# An antibody Fv against an archease domain

The target is an archease domain-containing protein from Candidatus Omnitrophota: MKRYEFIEHTADVAVKAYGGSLKELFASAALAMCCVQVSKKGNRPAPALKEAIIKKEEEELEDLLKSWLDELLFYFSSQRLILHRIKALVIKEHALEASVLLEAFDEDFFESKNEIRAVTYNELKVERIRNRWQARIIFDI

The starting binder is an antibody Fv: VH: EVQLVQSGAEVKKPGASVKVSCKASGYDFTISSIYWVRQAPGQGLEWIGEILVAMGLANFNEKFKSRATLTVDTSTSTAYLELSSLRSEDTAVYYCARDFDSYYWGQGTLVTVSS VL: DIQMTQSPSSLSASVGDRVTITCKASQNINNNLAWFQQKPGKAPKGLIRSASTLESGVPSRFSGSGSGTDFTLTISSLQPEDFATYYCQQDYSLPLTFGQGTKVEIK

This is the structural model for those sequences.
């Protein structure tokens, strides 16, 4: 079963992410964004890790998802840190708290695929269909 | 329900290789990393390495880096540990584990290395 | 590598006793510490994550405390099913490392 997929778009990168729960959906979306940004180049030594605590609260799930992805994108754009692992992710009543481990983007071991400028509101949608969550997300590159 | 089901026990001679499988179910396999941990008889726990499933990116304890290979097959939701150049001190129970949100462990795979 | 040192290595206790196990990290790991319980012949089971957060389904008699380098697992009133070996583990930096374990035996 696919956890996310690229969909056709003329100028930007669009993905659909899926999850059996909201936390799985938000995790899948974060991993999809990471895979839009970077790919591995080869084997590497164990990286140093940096923990970040992310807390967000919004009125709508779409805003919450965007806020979540925006924070991860900010770590990449401001500190050249990419998502290593999500330690914990709790979503209640449109509030999110997460503990993530980040690692340095090291060009010896990663290559940049796309430089994401923004997670857009364009066609942003979070919905539940037949007991499965999905989200459509467009990244401005 | 999250489950990690490992392959059965193995008996190997020194110098051989072993490949242990870990089949995941009940969650999105790609959102997690899979750890590999071993425990020699009567001993504590030793981390071998991890694989970040989405990218297929492996990180190793340096002790094992030259002999261990971690891979995933996302079509079958299965992670693999291969350990080569086996020695008698590699006799242990090998566990896979997942650390997304909550800890889930496989049942363990006994690998016995004897001549 | 970050060394994790548990004490004591073993202890004997009676049902109803308060049991305290300590774990020291060789460097600051913030709250990146987990506790696991392992019974003979079984895989480890998660008890505590992030130093003090109880895993789902774990009885409230278990608690974790500490930050930085010094951490404690406490069992407030030991039950027959709590006789096991307990391990701490750091996930602050790779390689992930475990304490040596603390075996809790019935007196």

The site spans a target helix carrying Lys23, Glu24, Ala27 and Leu31, a strand from His84 to Leu89, and a loop from Arg44 to Leu49. Numbering is sequential along each chain. Binder residues are called heavy-chain or light-chain, and all others belong to the target.

All structures and binding outcomes here are computed, with no experiment behind them. Each mutant is compared with the parent sequence, meaning the best design so far.

## CDR-H1 and the helix

What does heavy-chain Y27K do, putting a positive charge where tyrosine only grazes the target's Glu24? Predicted binding is reduced. The lysine packs against Glu24 but forms no salt bridge, while heavy-chain Phe100 loses Ala27 and light-chain Asn32 loses its hydrogen bond to Lys87. Backbone hydrogen bonds appear elsewhere, but removing the tyrosine may unsettle the loop.

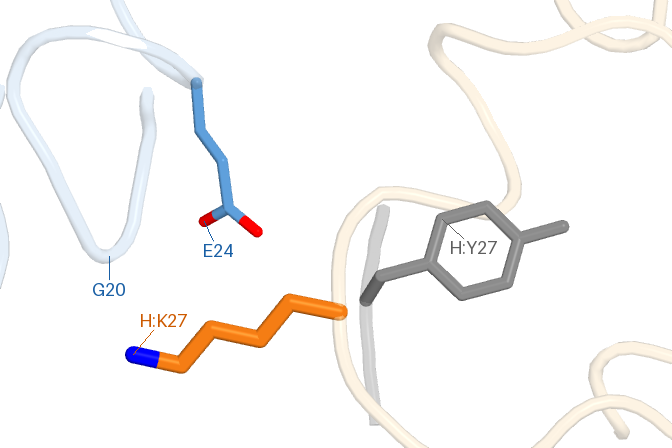
Heavy-chain Y27K near Gly20 and Glu24, with the old side chain in gray, the new one in orange and target residues in blue. Dashes in these pictures mark polar contacts in a single prediction; a bond that most other predictions lack is treated as absent in the text.

How does heavy-chain S33L fare, given that the serine hardly reaches Arg85? The mutant comes out behind in the prediction. Leucine packs on Arg85, as does light-chain Asp91, but heavy-chain Ile31 and Ala54 lose helix contacts and heavy-chain Asp101 loses its backbone hydrogen bond with Lys87. The added bulk probably shifts how the antibody sits.

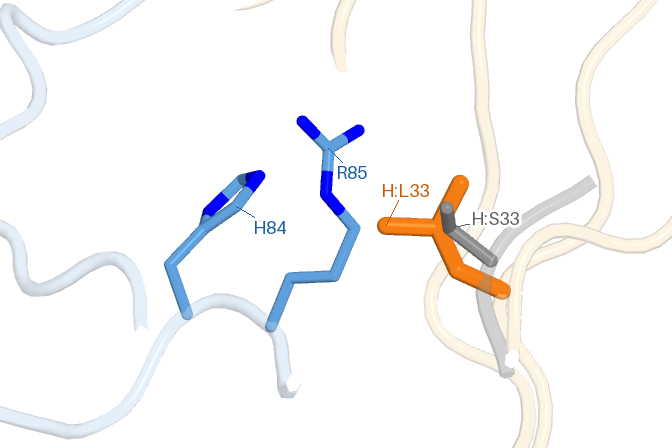
Heavy-chain S33L beside target His84 and Arg85.

## CDR-H3, CDR-L3 and CDR-H2 around the strand

Heavy-chain Asp101 makes that backbone bond with Lys87 and a salt bridge with Lys23, so what follows from D101W? The swap is predicted to be strongly deleterious. The mutant cannot be placed reliably on the target, which suggests that a bulky indole is a poor substitute for a compact polar group against the strand.

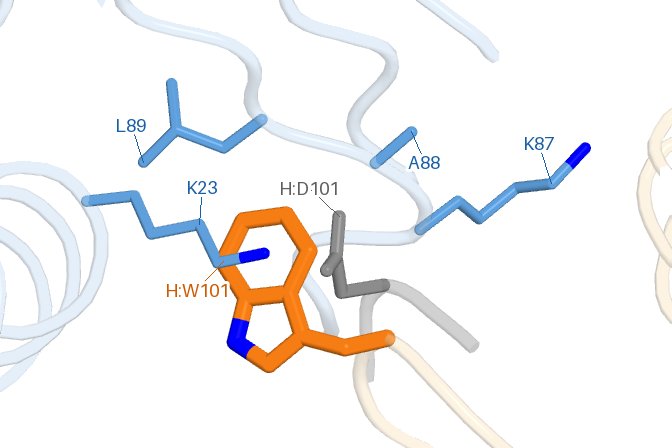
Heavy-chain D101W with target Lys23, Lys87, Ala88 and Leu89.

Light-chain Tyr92 just brushes Leu49. What happens with the larger ring of Y92W? The modelled interface deteriorates sharply. Tryptophan packs on Glu51 and heavy-chain Met55 gains Phe110, so the contacts do not explain the drop.

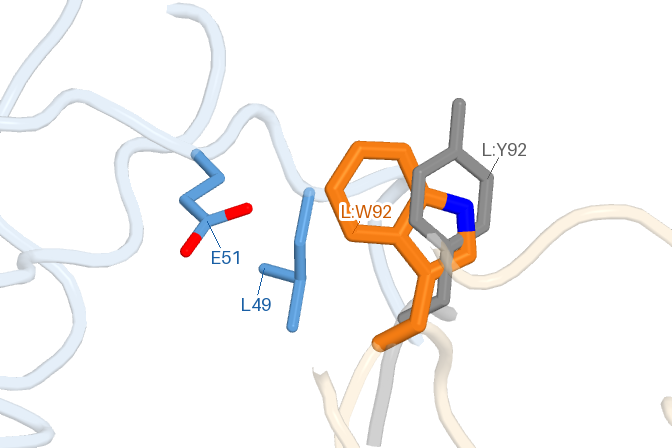
Light-chain Y92W near target Leu49 and Glu51.

Does heavy-chain L52I matter, when it only exchanges the leucine resting on His84 for its isomer? Predicted affinity decreases greatly. Isoleucine still packs on His84, and the visible loss is distant, between heavy-chain Asp101 and Lys23. Branching nearer the backbone may disturb a fit that depends on leucine's exact shape.

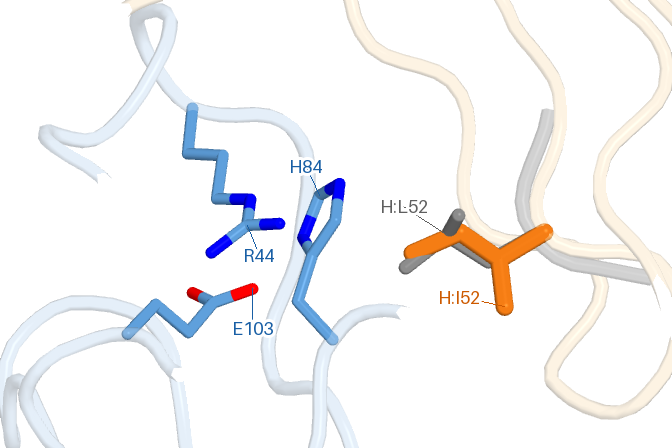
Heavy-chain L52I among target Arg44, His84 and Glu103.

## Aromatic rings in CDR-H1 and CDR-L3

Heavy-chain Asp28 packs on Arg3 and hydrogen-bonds to Ser28. What comes of D28F, which trades its charge for a ring? Predicted binding is improved, and this mutant becomes the parent sequence. Phenylalanine lies against Tyr18, Gly19 and Arg132, and heavy-chain Met55 picks up Phe110. Glycine leaves the backbone open to a flat ring, and covering that surface probably outweighs the lost hydrogen bonds, including the one from heavy-chain Asn59 to Arg44.

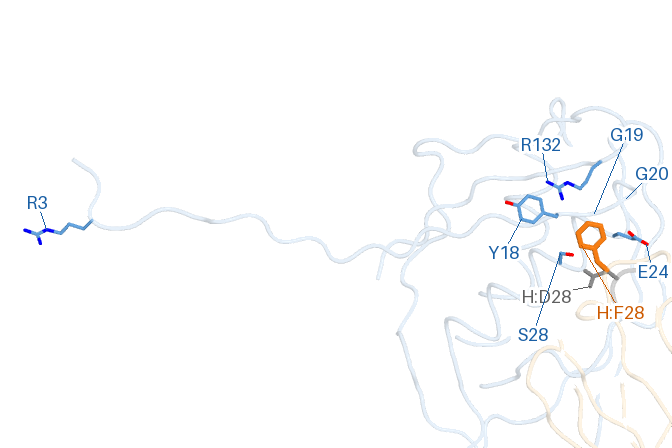
Heavy-chain D28F with target Arg3, Tyr18, Gly19, Ser28 and Arg132.

What about light-chain Y92F, which removes the hydroxyl from the tyrosine skimming Leu49? The swap is predicted to be neutral, so tyrosine stays. Phenylalanine makes the same faint contact. The hydroxyl seems dispensable, and the earlier tryptophan result may reflect ring size.

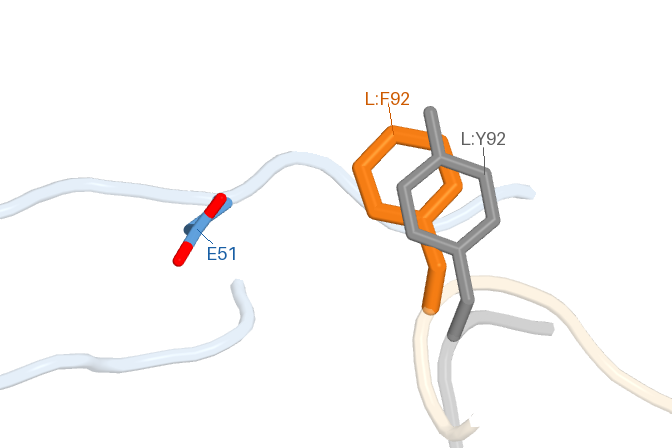
Light-chain Y92F near target Glu51.

## CDR-H3 and CDR-H2 along the strand

In this parent sequence, heavy-chain Asp101 hydrogen-bonds to the backbone of Leu89 as well as engaging Lys23 and Lys87. How does D101W behave in this setting? It comes out far behind in the prediction. Again no dependable binding pose emerges, and tryptophan probably cannot reproduce the close polar fit to the strand.

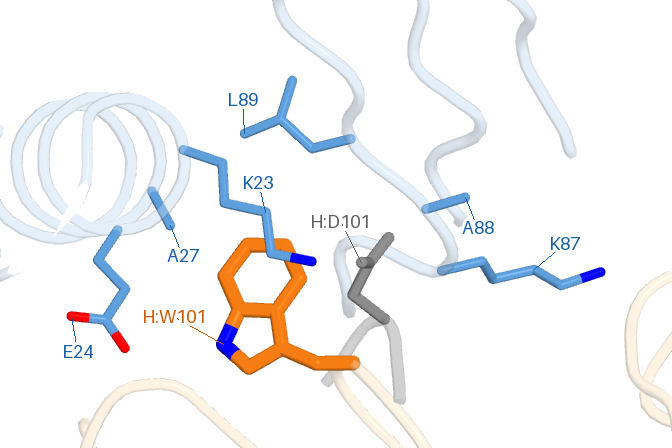
Heavy-chain D101W with target Lys23, Ala27, Lys87 and Leu89.

And heavy-chain D101N, which keeps the shape of that aspartate but removes the charge paired with Lys23? Predicted affinity increases, and the swap is carried forward. The salt bridge goes, but asparagine keeps the bonds to Lys87 and Leu89 and packs on Ala88. Nearby, heavy-chain Phe100 reaches Leu89, and backbone hydrogen bonds link heavy-chain Asp99 to Arg85 and heavy-chain Phe28 to Glu24. A neutral amide is likely easier to bury than a carboxylate, and it can both donate and accept hydrogen bonds.

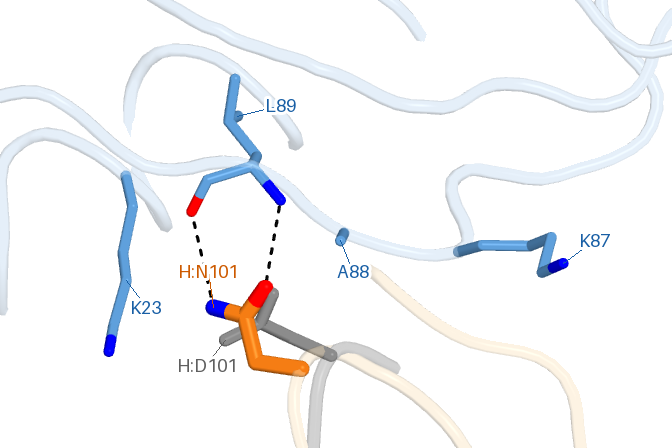
Heavy-chain D101N beside target Lys23, Lys87, Ala88 and Leu89.

What does heavy-chain L52P bring in place of the leucine on His84? Predicted binding is much reduced. Proline keeps no stable contact with the target, and although heavy-chain Thr30 gains a hydrogen bond to Arg3, heavy-chain Asp99 loses its backbone bond to Arg85. Proline is probably too short here and may also distort the loop.

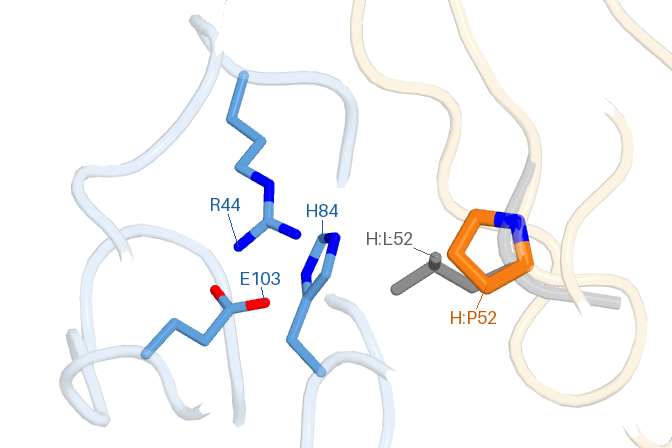
Heavy-chain L52P near target Arg44, His84 and Glu103.

Heavy-chain Phe100 packs on Ala27, Ile86 and Leu89. How does F100L, smaller but still hydrophobic, compare? The modelled interface deteriorates badly. Of those partners, leucine retains only Ile86, and a new contact between heavy-chain Met55 and Ser39 does not compensate. The broad ring appears necessary to span the gap between helix and strand.

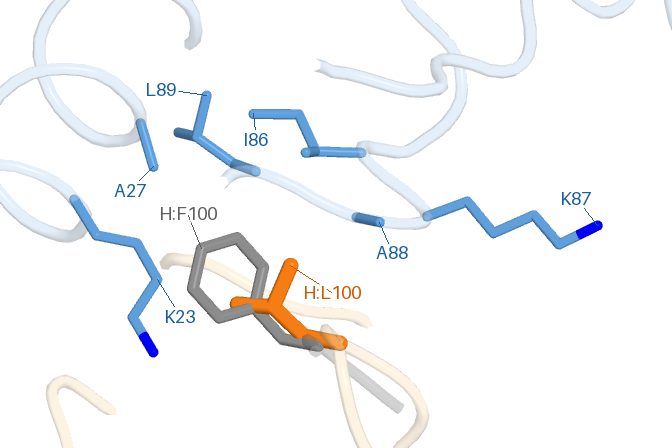
Heavy-chain F100L among target Ala27, Ile86 and Leu89.

What if heavy-chain L52W offers His84 a large aromatic partner in place of leucine? This is predicted to be highly deleterious. The complex has no trustworthy pose, perhaps because the indole lacks room. With smaller, larger and equally sized replacements all falling far behind, leucine's particular shape seems to count.

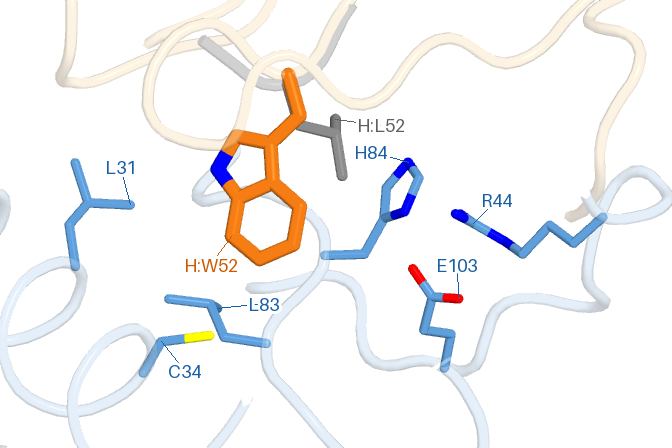
Heavy-chain L52W with target Leu31, Cys34, Arg44 and His84.

Heavy-chain Asn101 rests on Ala88 and bonds to the backbone at Lys87 and Leu89. Where does N101S, shorter but still polar, leave the design? Predicted affinity decreases steeply. The antibody's placement becomes uncertain. Serine may fall short of Leu89, so the position seems to need the reach of aspartate or asparagine as well as polarity.

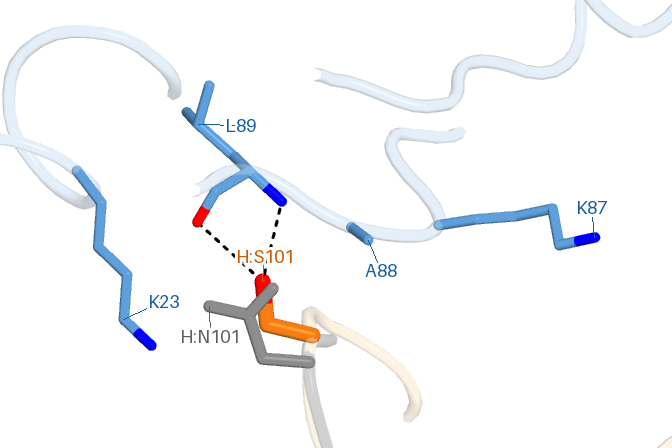
Heavy-chain N101S beside target Lys23, Lys87, Ala88 and Leu89.

## CDR-L3 and CDR-H1 on either flank

Light-chain Ser93 has no lasting contact with the target, so what does S93Q change? The swap is predicted to be beneficial and joins the parent sequence. Glutamine packs on Leu49 and hydrogen-bonds to its backbone. Its extra length probably bridges a gap that serine leaves open, with no other contacts sacrificed.

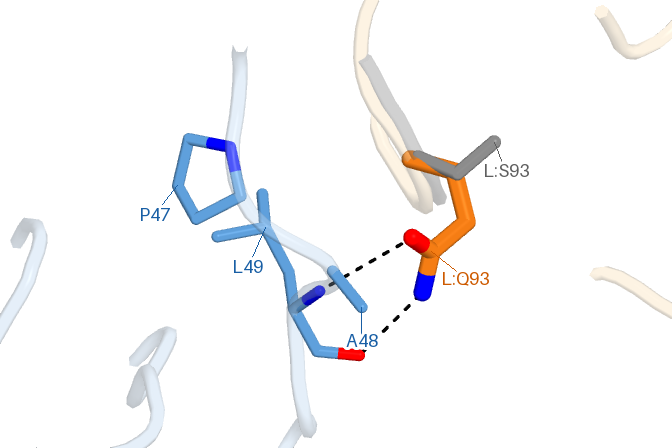
Light-chain S93Q beside target Pro47, Ala48 and Leu49.

What is the effect of heavy-chain Y27W, enlarging the ring that lies at the fringe of Glu24? The mutant comes out behind in the prediction. Tryptophan only brushes Arg3 and Glu24. Heavy-chain Ile31 and Ser33 gain packing, but heavy-chain Asp99 loses its backbone bond to Arg85, heavy-chain Phe100 loses Lys23, and light-chain Leu94 loses Pro47. As with lysine, the effects are mostly remote, hinting that tyrosine helps position the loop.

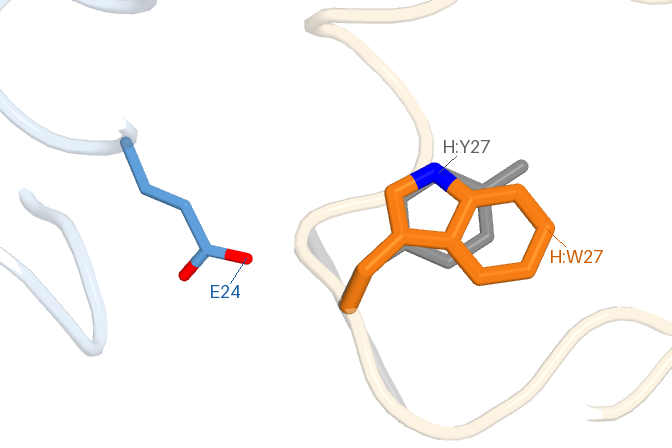
Heavy-chain Y27W near target Glu24.

Light-chain Leu96 makes no consistent contact with the target. What does L96F do? Predicted binding is essentially unchanged, and leucine stays. The ring does reach Leu49, but that contact apparently adds little.

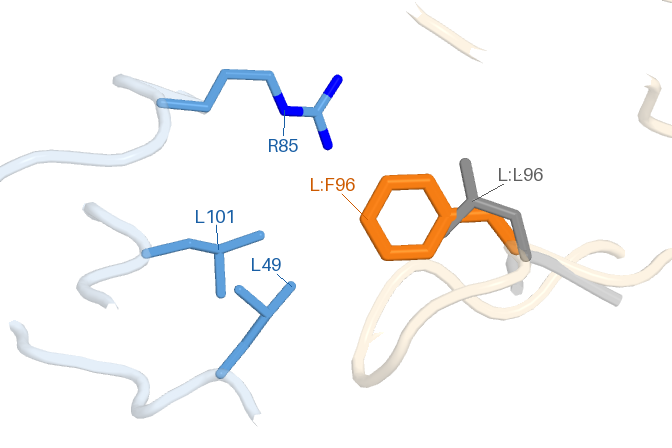
Light-chain L96F with target Leu49, Arg85 and Leu101.

## The interface as a whole

The best design carries heavy-chain D28F + D101N and light-chain S93Q. It comes out far ahead of the start in the prediction, with a confidently modelled interface.

Its sequence is: VH: EVQLVQSGAEVKKPGASVKVSCKASGYFFTISSIYWVRQAPGQGLEWIGEILVAMGLANFNEKFKSRATLTVDTSTSTAYLELSSLRSEDTAVYYCARDFNSYYWGQGTLVTVSS VL: DIQMTQSPSSLSASVGDRVTITCKASQNINNNLAWFQQKPGKAPKGLIRSASTLESGVPSRFSGSGSGTDFTLTISSLQPEDFATYYCQQDYQLPLTFGQGTKVEIK

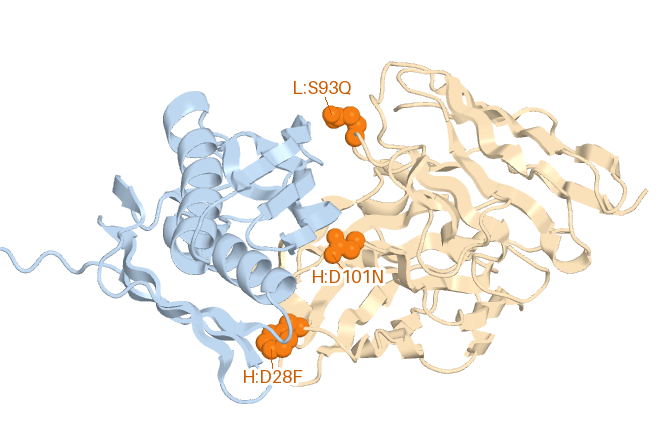
The whole final complex, with the target pale blue, the binder pale orange and the side chains that differ from the start as orange spheres.

What does this target want from a binder? At the centre, the predictions favor heavy-chain Phe100 spanning Ala27, Ile86 and Leu89, next to a neutral amide at heavy-chain 101 that hydrogen-bonds to the strand's backbone. They favor leucine at heavy-chain 52 against His84, a flat ring at heavy-chain 28 over Tyr18 and Gly19, and a long polar side chain at light-chain 93 reaching Leu49.

Other contacts support the model, though no swap tests them. Heavy-chain Asp99 and light-chain Asp91 form salt bridges with Arg85 and Lys87, heavy-chain Glu50 hydrogen-bonds to His84, and light-chain Leu94 packs on the loop from Ala46 to Leu49.

The predictions favor keeping heavy-chain Tyr27 and Ser33, and either tyrosine or phenylalanine at light-chain 92. They argue against tryptophan at heavy-chain 27, 52 and 101 or light-chain 92, and against shortening the side chains at heavy-chain 52, 100 and 101.